Q: How does a binder cover a site where greasy and aromatic side chains lie among acidic ones, without burying a charge or leaving a polar group unpaired? That is the problem posed by isoform ORF95.5 of the SOS operon TUM protein, and the binder is a nanobody.

The target sequence, which may be one domain of the protein: MKVNITLDKDQKIGQPVIDAFQCELTKRIQSVFPSTRVTVKKGSMTGVELMGFDKDSDREALDSILQEVWEDESWR

The starting nanobody: QLQLVESGGGLVQAGGSLRLSCTASGSPLFMGWFRQGPGKEREFVAVIYSFGDLTYYVDSVKGRFTISRDNAKNTLYLQMNSLKSEDTAVYYCAAKGDDGSMRRYWGKGTRVTVSS

Predicted complex (target, then binder):
């Protein structure tokens, strides 16, 4: 399973923030999907690619994880 | 320091519509809305990410509220349709992940009152 997130190359977000986001997202996803590789990078085609998340419940779990990352103030 | 300024709150009759706006001084990774009703804790309403225009809503507003983001203007919108008295709250714009940190930032809020 893979999760690839591409941010707009012109968005003013520093690499340390991108690295922190990738690290936290990876920890949370791998707690549910242990073999998942997570990549967050800048590029010209913004978006999210999901590979191997074929079930509706898999997508729901990923959405919940992203929501937890959004809501949790304890990580940086 | 990311700054968020909300507008668009007001008084509306049940079944009506309002559109809230929030202008950010930067381009955060996440933007979204929370609300706090009378005597209640602040609750999540909706979020939109800067990647892929992904959105997520609390169940009570699905199909009625639409979150959107204009990245050229660094502006977040919440289109609220089919409003109910239960939607009465102060609505807060929130953001996370600016140029230098993954801090959470809050606006001062805009009041929405839905009369029956």
């Amino acid at each position: 399973m893979k999760v690839n997130i591409t941010l707009d190359k012109d968005q003013k977000i520093g690499q340390p923030v991108i690295d922190a986001f990738q690290c936290e997202l990876t920890k949370r996803i791998q707690s549910v999907f242990p073999s998942t590789r997570v990549t967050v990078k800048k590029g010209s085609m913004t978006g999210v690619e999901l590979m191997g998340f074929d079930k509706d419940s898999d997508r729901e779990a990923l959405d919940s994880i992203l929501q937890e990352v959004w809501e949790d103030e304890s990580w940086r | 320091q990311l700054q968020l300024v909300e507008s668009g709150g007001g008084l509306v009759q049940a079944g009506g519509s309002l559109r809230l706006s929030c202008t950010a001084s930067g381009s955060p990774l996440f933007m979204g809305w929370f609300r706090q009703g009378p005597g209640k804790e602040r609750e999540f309403v909706a979020v939109i990410y800067s990647f892929g225009d992904l959105t997520y809503y609390v169940d009570s507003v699905k199909g009625r509220f639409t979150i959107s983001r204009d990245n050229a203007k660094n502006t977040l919108y919440l289109q609220m349709n089919s409003l109910k008295s239960e939607d009465t709250a102060v609505y807060y714009c929130a953001a996370k992940g600016d140029d230098g940190s993954m801090r959470r930032y809050w606006g001062k809020g805009t009041r929405v009152t839905v009369s029956s």

A: Shape and polarity have to be matched position by position. Every structure and outcome here is a computed prediction, not an experimental measurement. Residues are numbered sequentially along each chain, without an antibody scheme. All changes are in the nanobody, and each mutant is compared with the parent sequence, meaning the best design so far.

Q: What does S101T/R104Y do?

A: S101 only grazes target V17. R104 hydrogen-bonds to the backbone of target W70 and E71, lies against both, and forms a salt bridge with target E73. The mutant ranks lower. It has no reliable pose, so its contacts are unknown. Losing arginine's charge and hydrogen bonds is a plausible cause, but the two changes cannot be separated here.

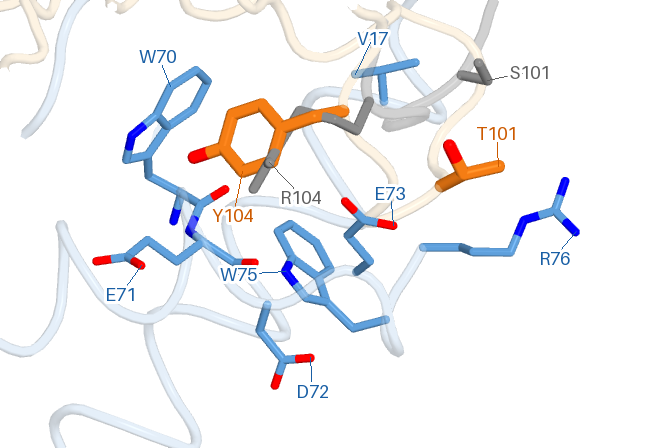
S101T/R104Y is laid onto the parent's pose near target V17, W70, E71 and E73, with old side chains gray, new ones orange and target residues blue. These views use one predicted model apiece and draw its polar contacts as dashes; the description keeps to bonds found in a majority of the models.

Q: And F51I?

A: F51 sits in a hydrophobic patch formed by target I5, L7, F21 and V48. Isoleucine makes a poorer predicted binder, which cannot be placed with confidence. Since it is also greasy, the patch probably needs the reach or flat face of the ring.

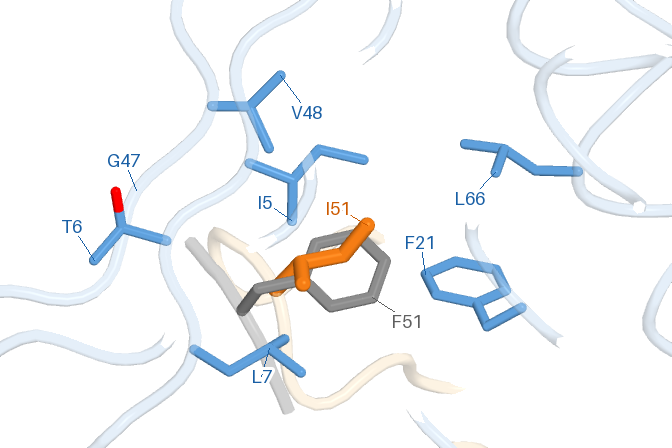
F51I is shown among target I5, L7, F21 and V48.

Q: What about an aromatic ring through M102F?

A: M102 rests against target V17, W75 and R76. The ranking is essentially unchanged, and the parent sequence stays. Phenylalanine keeps target V17 and W75 while exchanging R76 for F21, which looks like an even trade.

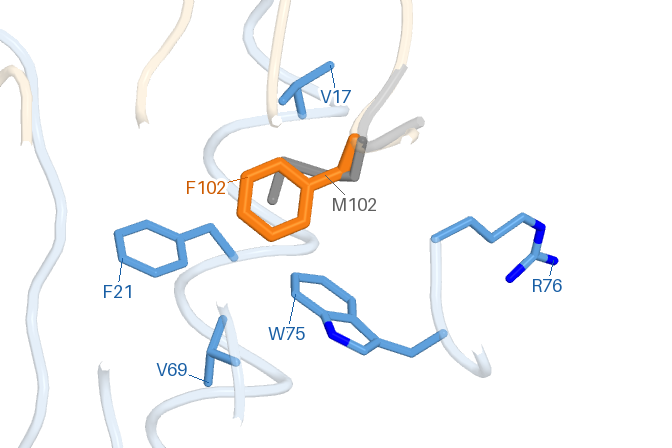
M102F is shown with target V17, F21, W75 and R76.

Q: How does R104F fare?

A: This replaces the arginine that bonds to the backbone of target W70 and E71 and pairs with E73. The change is expected to hurt, and no dependable pose emerges. Phenylalanine offers bulk but neither charge nor side-chain hydrogen bonds, suggesting that polar chemistry matters at the end of this target helix.

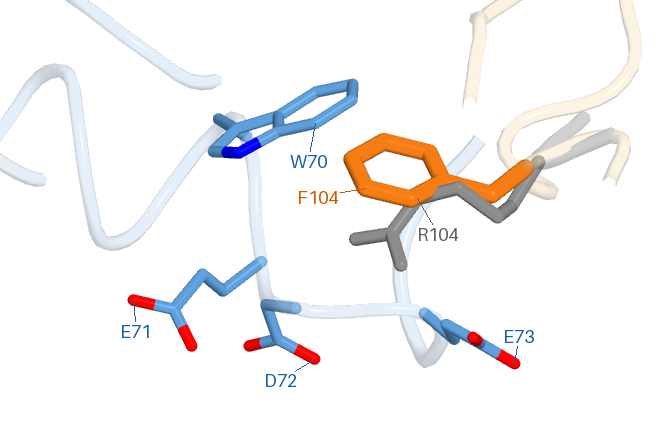
R104F is laid onto the parent's pose beside target W70, E71, D72 and E73.

Q: What happens with A94E?

A: The methyl group of A94 touches target W70, as do nanobody F30, F34, F44 and V47. The result is a predicted loss. The mutant's placement is uncertain, but a longer, charged side chain probably fits badly in the nonpolar lining around that tryptophan.

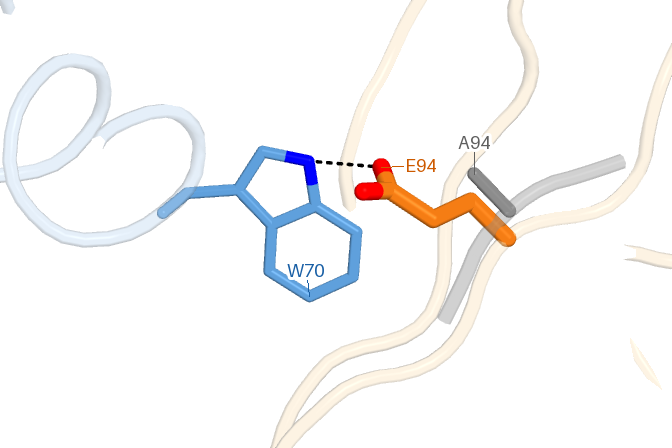
A94E is shown next to target W70.

Q: And the pair G97V/M102W?

A: G97 has only marginal contact with target I13 and V17, while M102 meets target V17, W75 and R76. This mutant ranks lower and has no trustworthy pose. Phenylalanine is tolerated at 102, so aromatic character alone is an unlikely cause. Tryptophan may be too large, or valine may crowd or stiffen the loop.

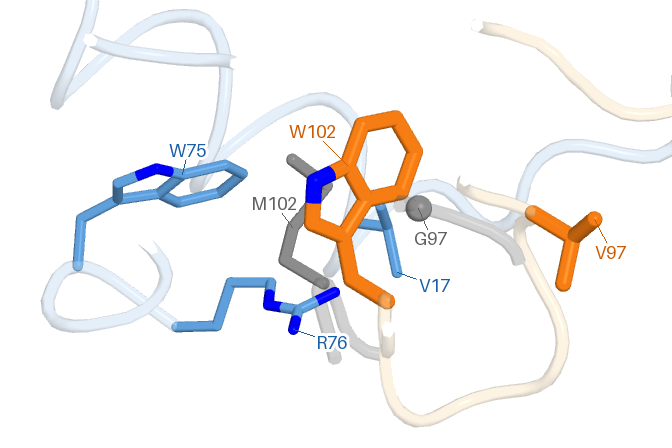
G97V/M102W is shown with target V17, W75 and R76.

Q: What comes of S27L/S101V?

A: S27 hydrogen-bonds through its backbone to target Q11, and S101 brushes target V17. The mutant ranks about level, so neither change is kept. Leucine retains the backbone bond and leans on target Q11, while valine still hardly reaches V17. Nanobody Y49 gains a bond to the backbone of target Q67, and M102 meets target F21. However, S50 loses its bond to target Q11, and D99 loses one to the backbone of target G14. These shifts may cancel out.

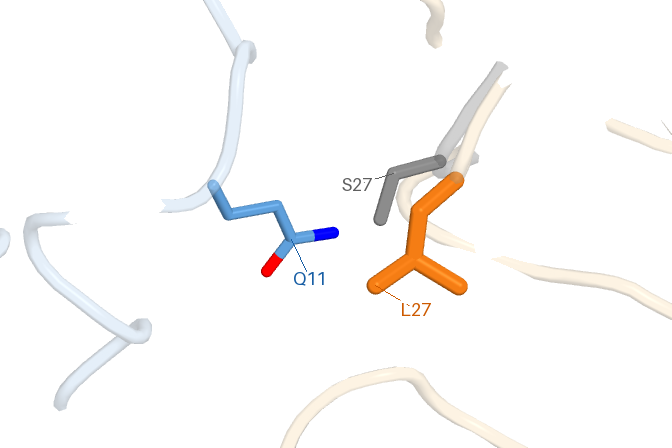
S27L is shown beside target Q11.

Q: What does V47S do?

A: V47 is part of the nonpolar lining around target W70. With serine, the modelled interface deteriorates and the pose is unresolved. A smaller, polar side chain probably covers the indole ring less well.

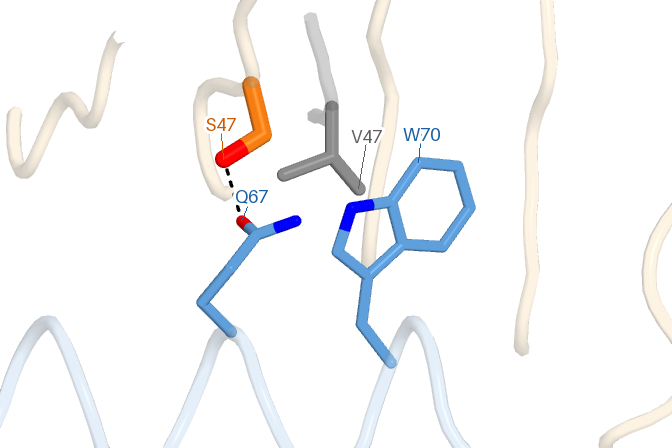
V47S is shown with target Q67 and W70.

Q: How about S50A?

A: S50 forms a hydrogen bond with target Q11. The mutant is a poorer predicted binder, with no reliable placement. The missing hydroxyl is the obvious suspect, although S27L/S101V loses the same bond without falling in rank. The serine may therefore also help shape its own loop.

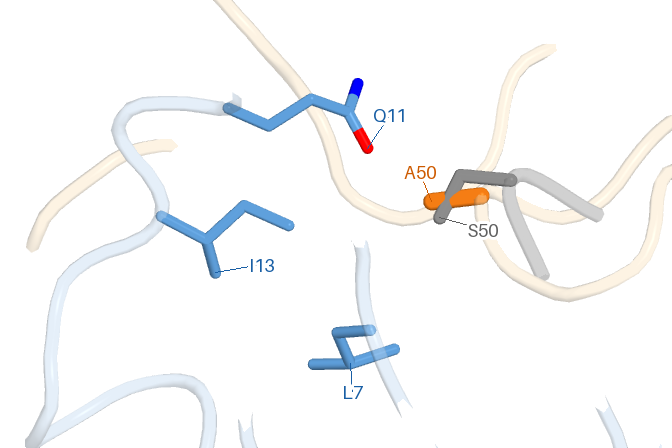
S50A is shown near target L7, Q11 and I13.

Q: And F51Q/G97M?

A: F51 covers target I5, L7, F21 and V48, whereas G97 only skims target I13 and V17. The pair is expected to hurt, and its contacts cannot be assigned. A polar amide seems ill suited to a patch where even isoleucine falls short, though added bulk at 97 could contribute.

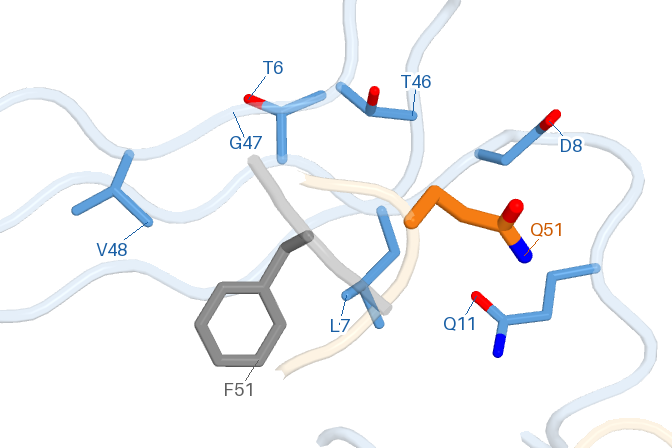
F51Q is laid onto the parent's pose near target L7, Q11 and V48.

Q: What is predicted for R104V?

A: R104 reaches target W70, E71 and E73 with its hydrogen bonds and salt bridge. Valine ranks lower, without a settled pose. Tyrosine, phenylalanine and valine all lack arginine's long, flexible arm and charged tip, which may explain why mutants of such different shapes share an outcome.

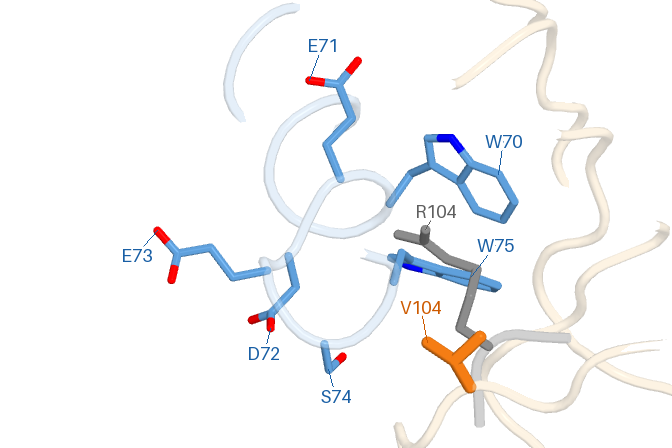
R104V is shown with target W70, E71, D72 and E73.

Q: What about D99N/G100A?

A: D99 lies against target K12 and hydrogen-bonds to the backbone of target G14, while G100 grazes target V17. The modelled interface improves, and this mutant becomes the parent sequence. N99 and A100 make the same contacts as before, so contacts do not explain the gain. Removing a charge or restricting a flexible loop might help, but neither change is isolated.

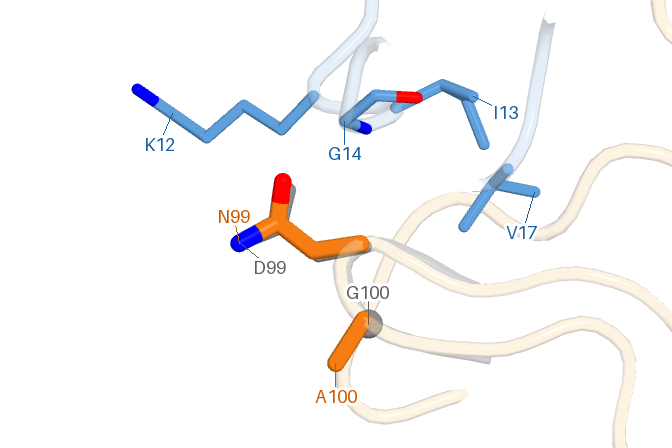
D99N/G100A is shown alongside target K12, I13, G14 and V17.

Q: How does S50T/D98W compare with that parent?

A: S50 bonds to target Q11, and D98 lightly touches target K12, I13, G14 and V17. The predicted loss is large, and no credible pose remains. Threonine keeps a hydroxyl but adds a branch, while tryptophan puts a bulky ring in place of a small acid. Either could distort its loop.

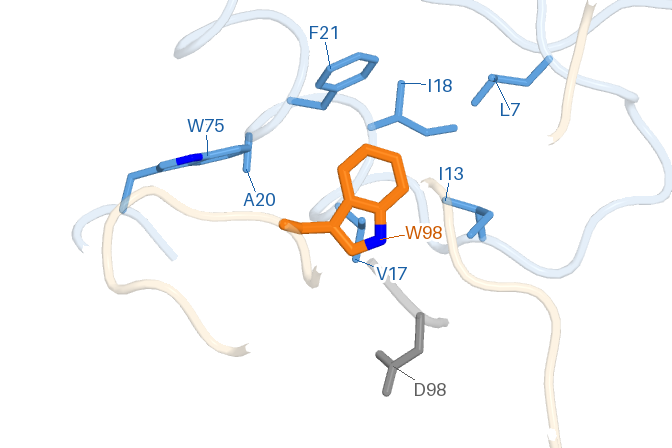
D98W is laid onto the parent's pose near target I13, V17, F21 and W75.

Q: And F30M?

A: F30 presses against target F21 and W70. The mutant ranks far higher and becomes the parent sequence, carrying D99N/G100A along. M30 contacts target V69, W70 and W75. Nanobody Y49 now reaches target F21, Y56 reaches target L66, and K96 trades a backbone partner, target D72, for W75. Flexible methionine may fit between the tryptophans better than a rigid ring, letting its neighbors settle. R104 loses its contact and salt bridge with target E73, so that pairing appears dispensable in this arrangement.

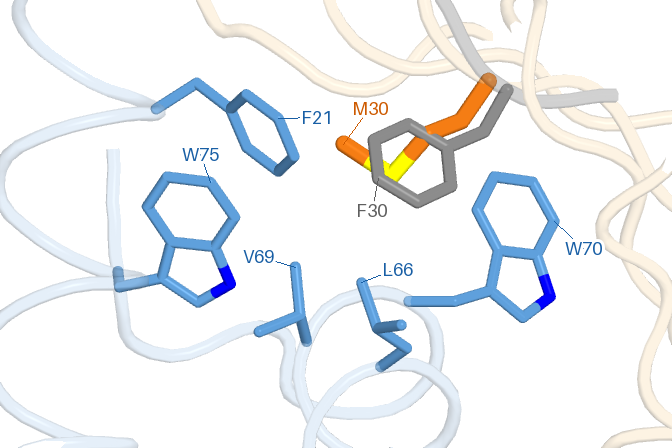
F30M is shown among target F21, L66, V69, W70 and W75.

Q: What does Y56E/R104G do?

A: In this parent, Y56 hydrogen-bonds to target D63 and lies along D63, L66 and Q67. R104 bonds to the backbone of target W70. The modelled interface deteriorates sharply. E56 touches only target D63, bringing like charges together, and G104 makes no lasting contact. Other contacts shift too: M30 gains target F21 as Y49 loses it. Repulsion and lost packing at 56 are likely costs, but removing the arginine may matter as well.

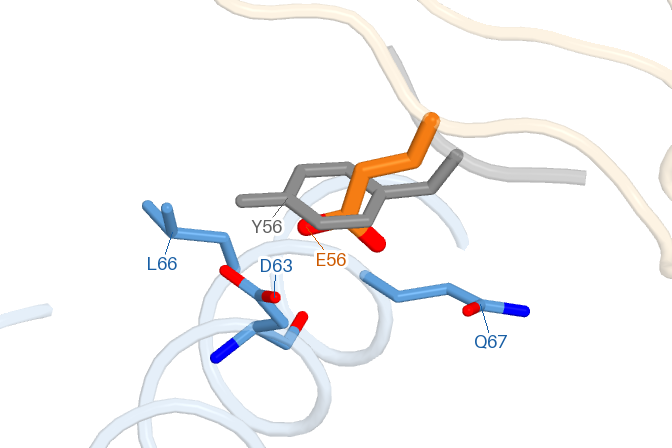
Y56E is shown with target D63, L66 and Q67.

Q: What happens with S101F?

A: S101 makes only glancing contact with target V17. Phenylalanine gives a much poorer predicted binder whose pose is undetermined. Valine is tolerated here alongside S27L in the starting sequence, so the trouble may be the ring's size more than its greasiness. Sparse contact need not mean spare room.

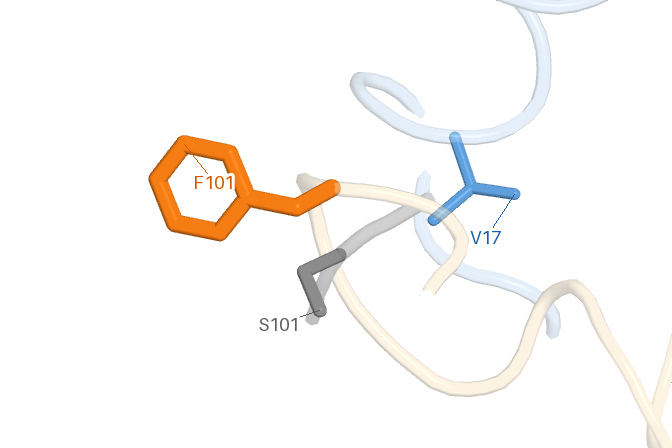
S101F is shown beside target V17.

Q: And Y49T?

A: Y49 rests on target F21 and L66 and hydrogen-bonds to the L66 backbone. The mutant ranks far lower. T49 has no stable target contact, M30 loses target V69 and W75, and M102 loses target A20. Threonine is probably too short to span the gap, and the wider losses suggest that tyrosine supports the packing around it.

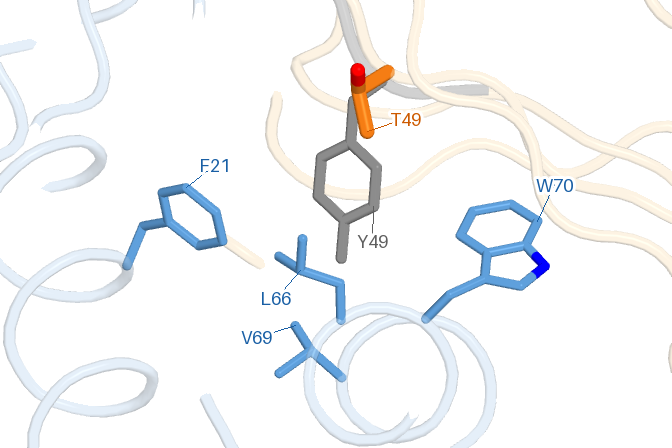
Y49T is shown with target F21, L66, V69 and W70.

Q: Which design is best overall?

A: F30M/D99N/G100A, which ranks far above the start and has a confidently predicted interface.

Its sequence: QLQLVESGGGLVQAGGSLRLSCTASGSPLMMGWFRQGPGKEREFVAVIYSFGDLTYYVDSVKGRFTISRDNAKNTLYLQMNSLKSEDTAVYYCAAKGDNASMRRYWGKGTRVTVSS

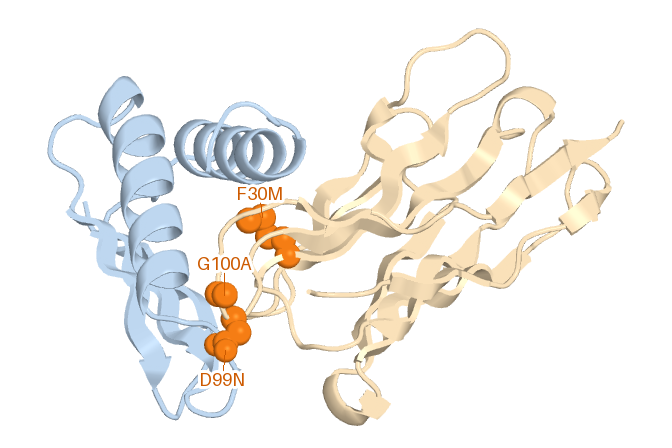
The whole final complex has the target in pale blue and the nanobody in pale orange, with the F30M/D99N/G100A side chains as orange spheres.

Q: So what does this target want from a binder?

A: The predictions favor a closely fitted nonpolar surface around target W70, with flexible methionine at nanobody position 30, valine at 47 and small alanine at 94. They favor aromatic reach elsewhere: F51 over target I5, L7, F21 and V48, and Y49 across target F21 and L66. Position 102 accepts methionine or phenylalanine against target V17 and W75.

Around that core, they favor hydrogen-bonding groups: S50 toward target Q11, R104 toward the backbone of target W70 and, less certainly, Y56 toward target D63. N99 and A100 are favored as a pair. The things to avoid are polar or charged groups in the nonpolar lining, shorter side chains at 49 and 51, hydrophobic replacements at 104, a large ring at 101 and, probably, an acid facing target D63.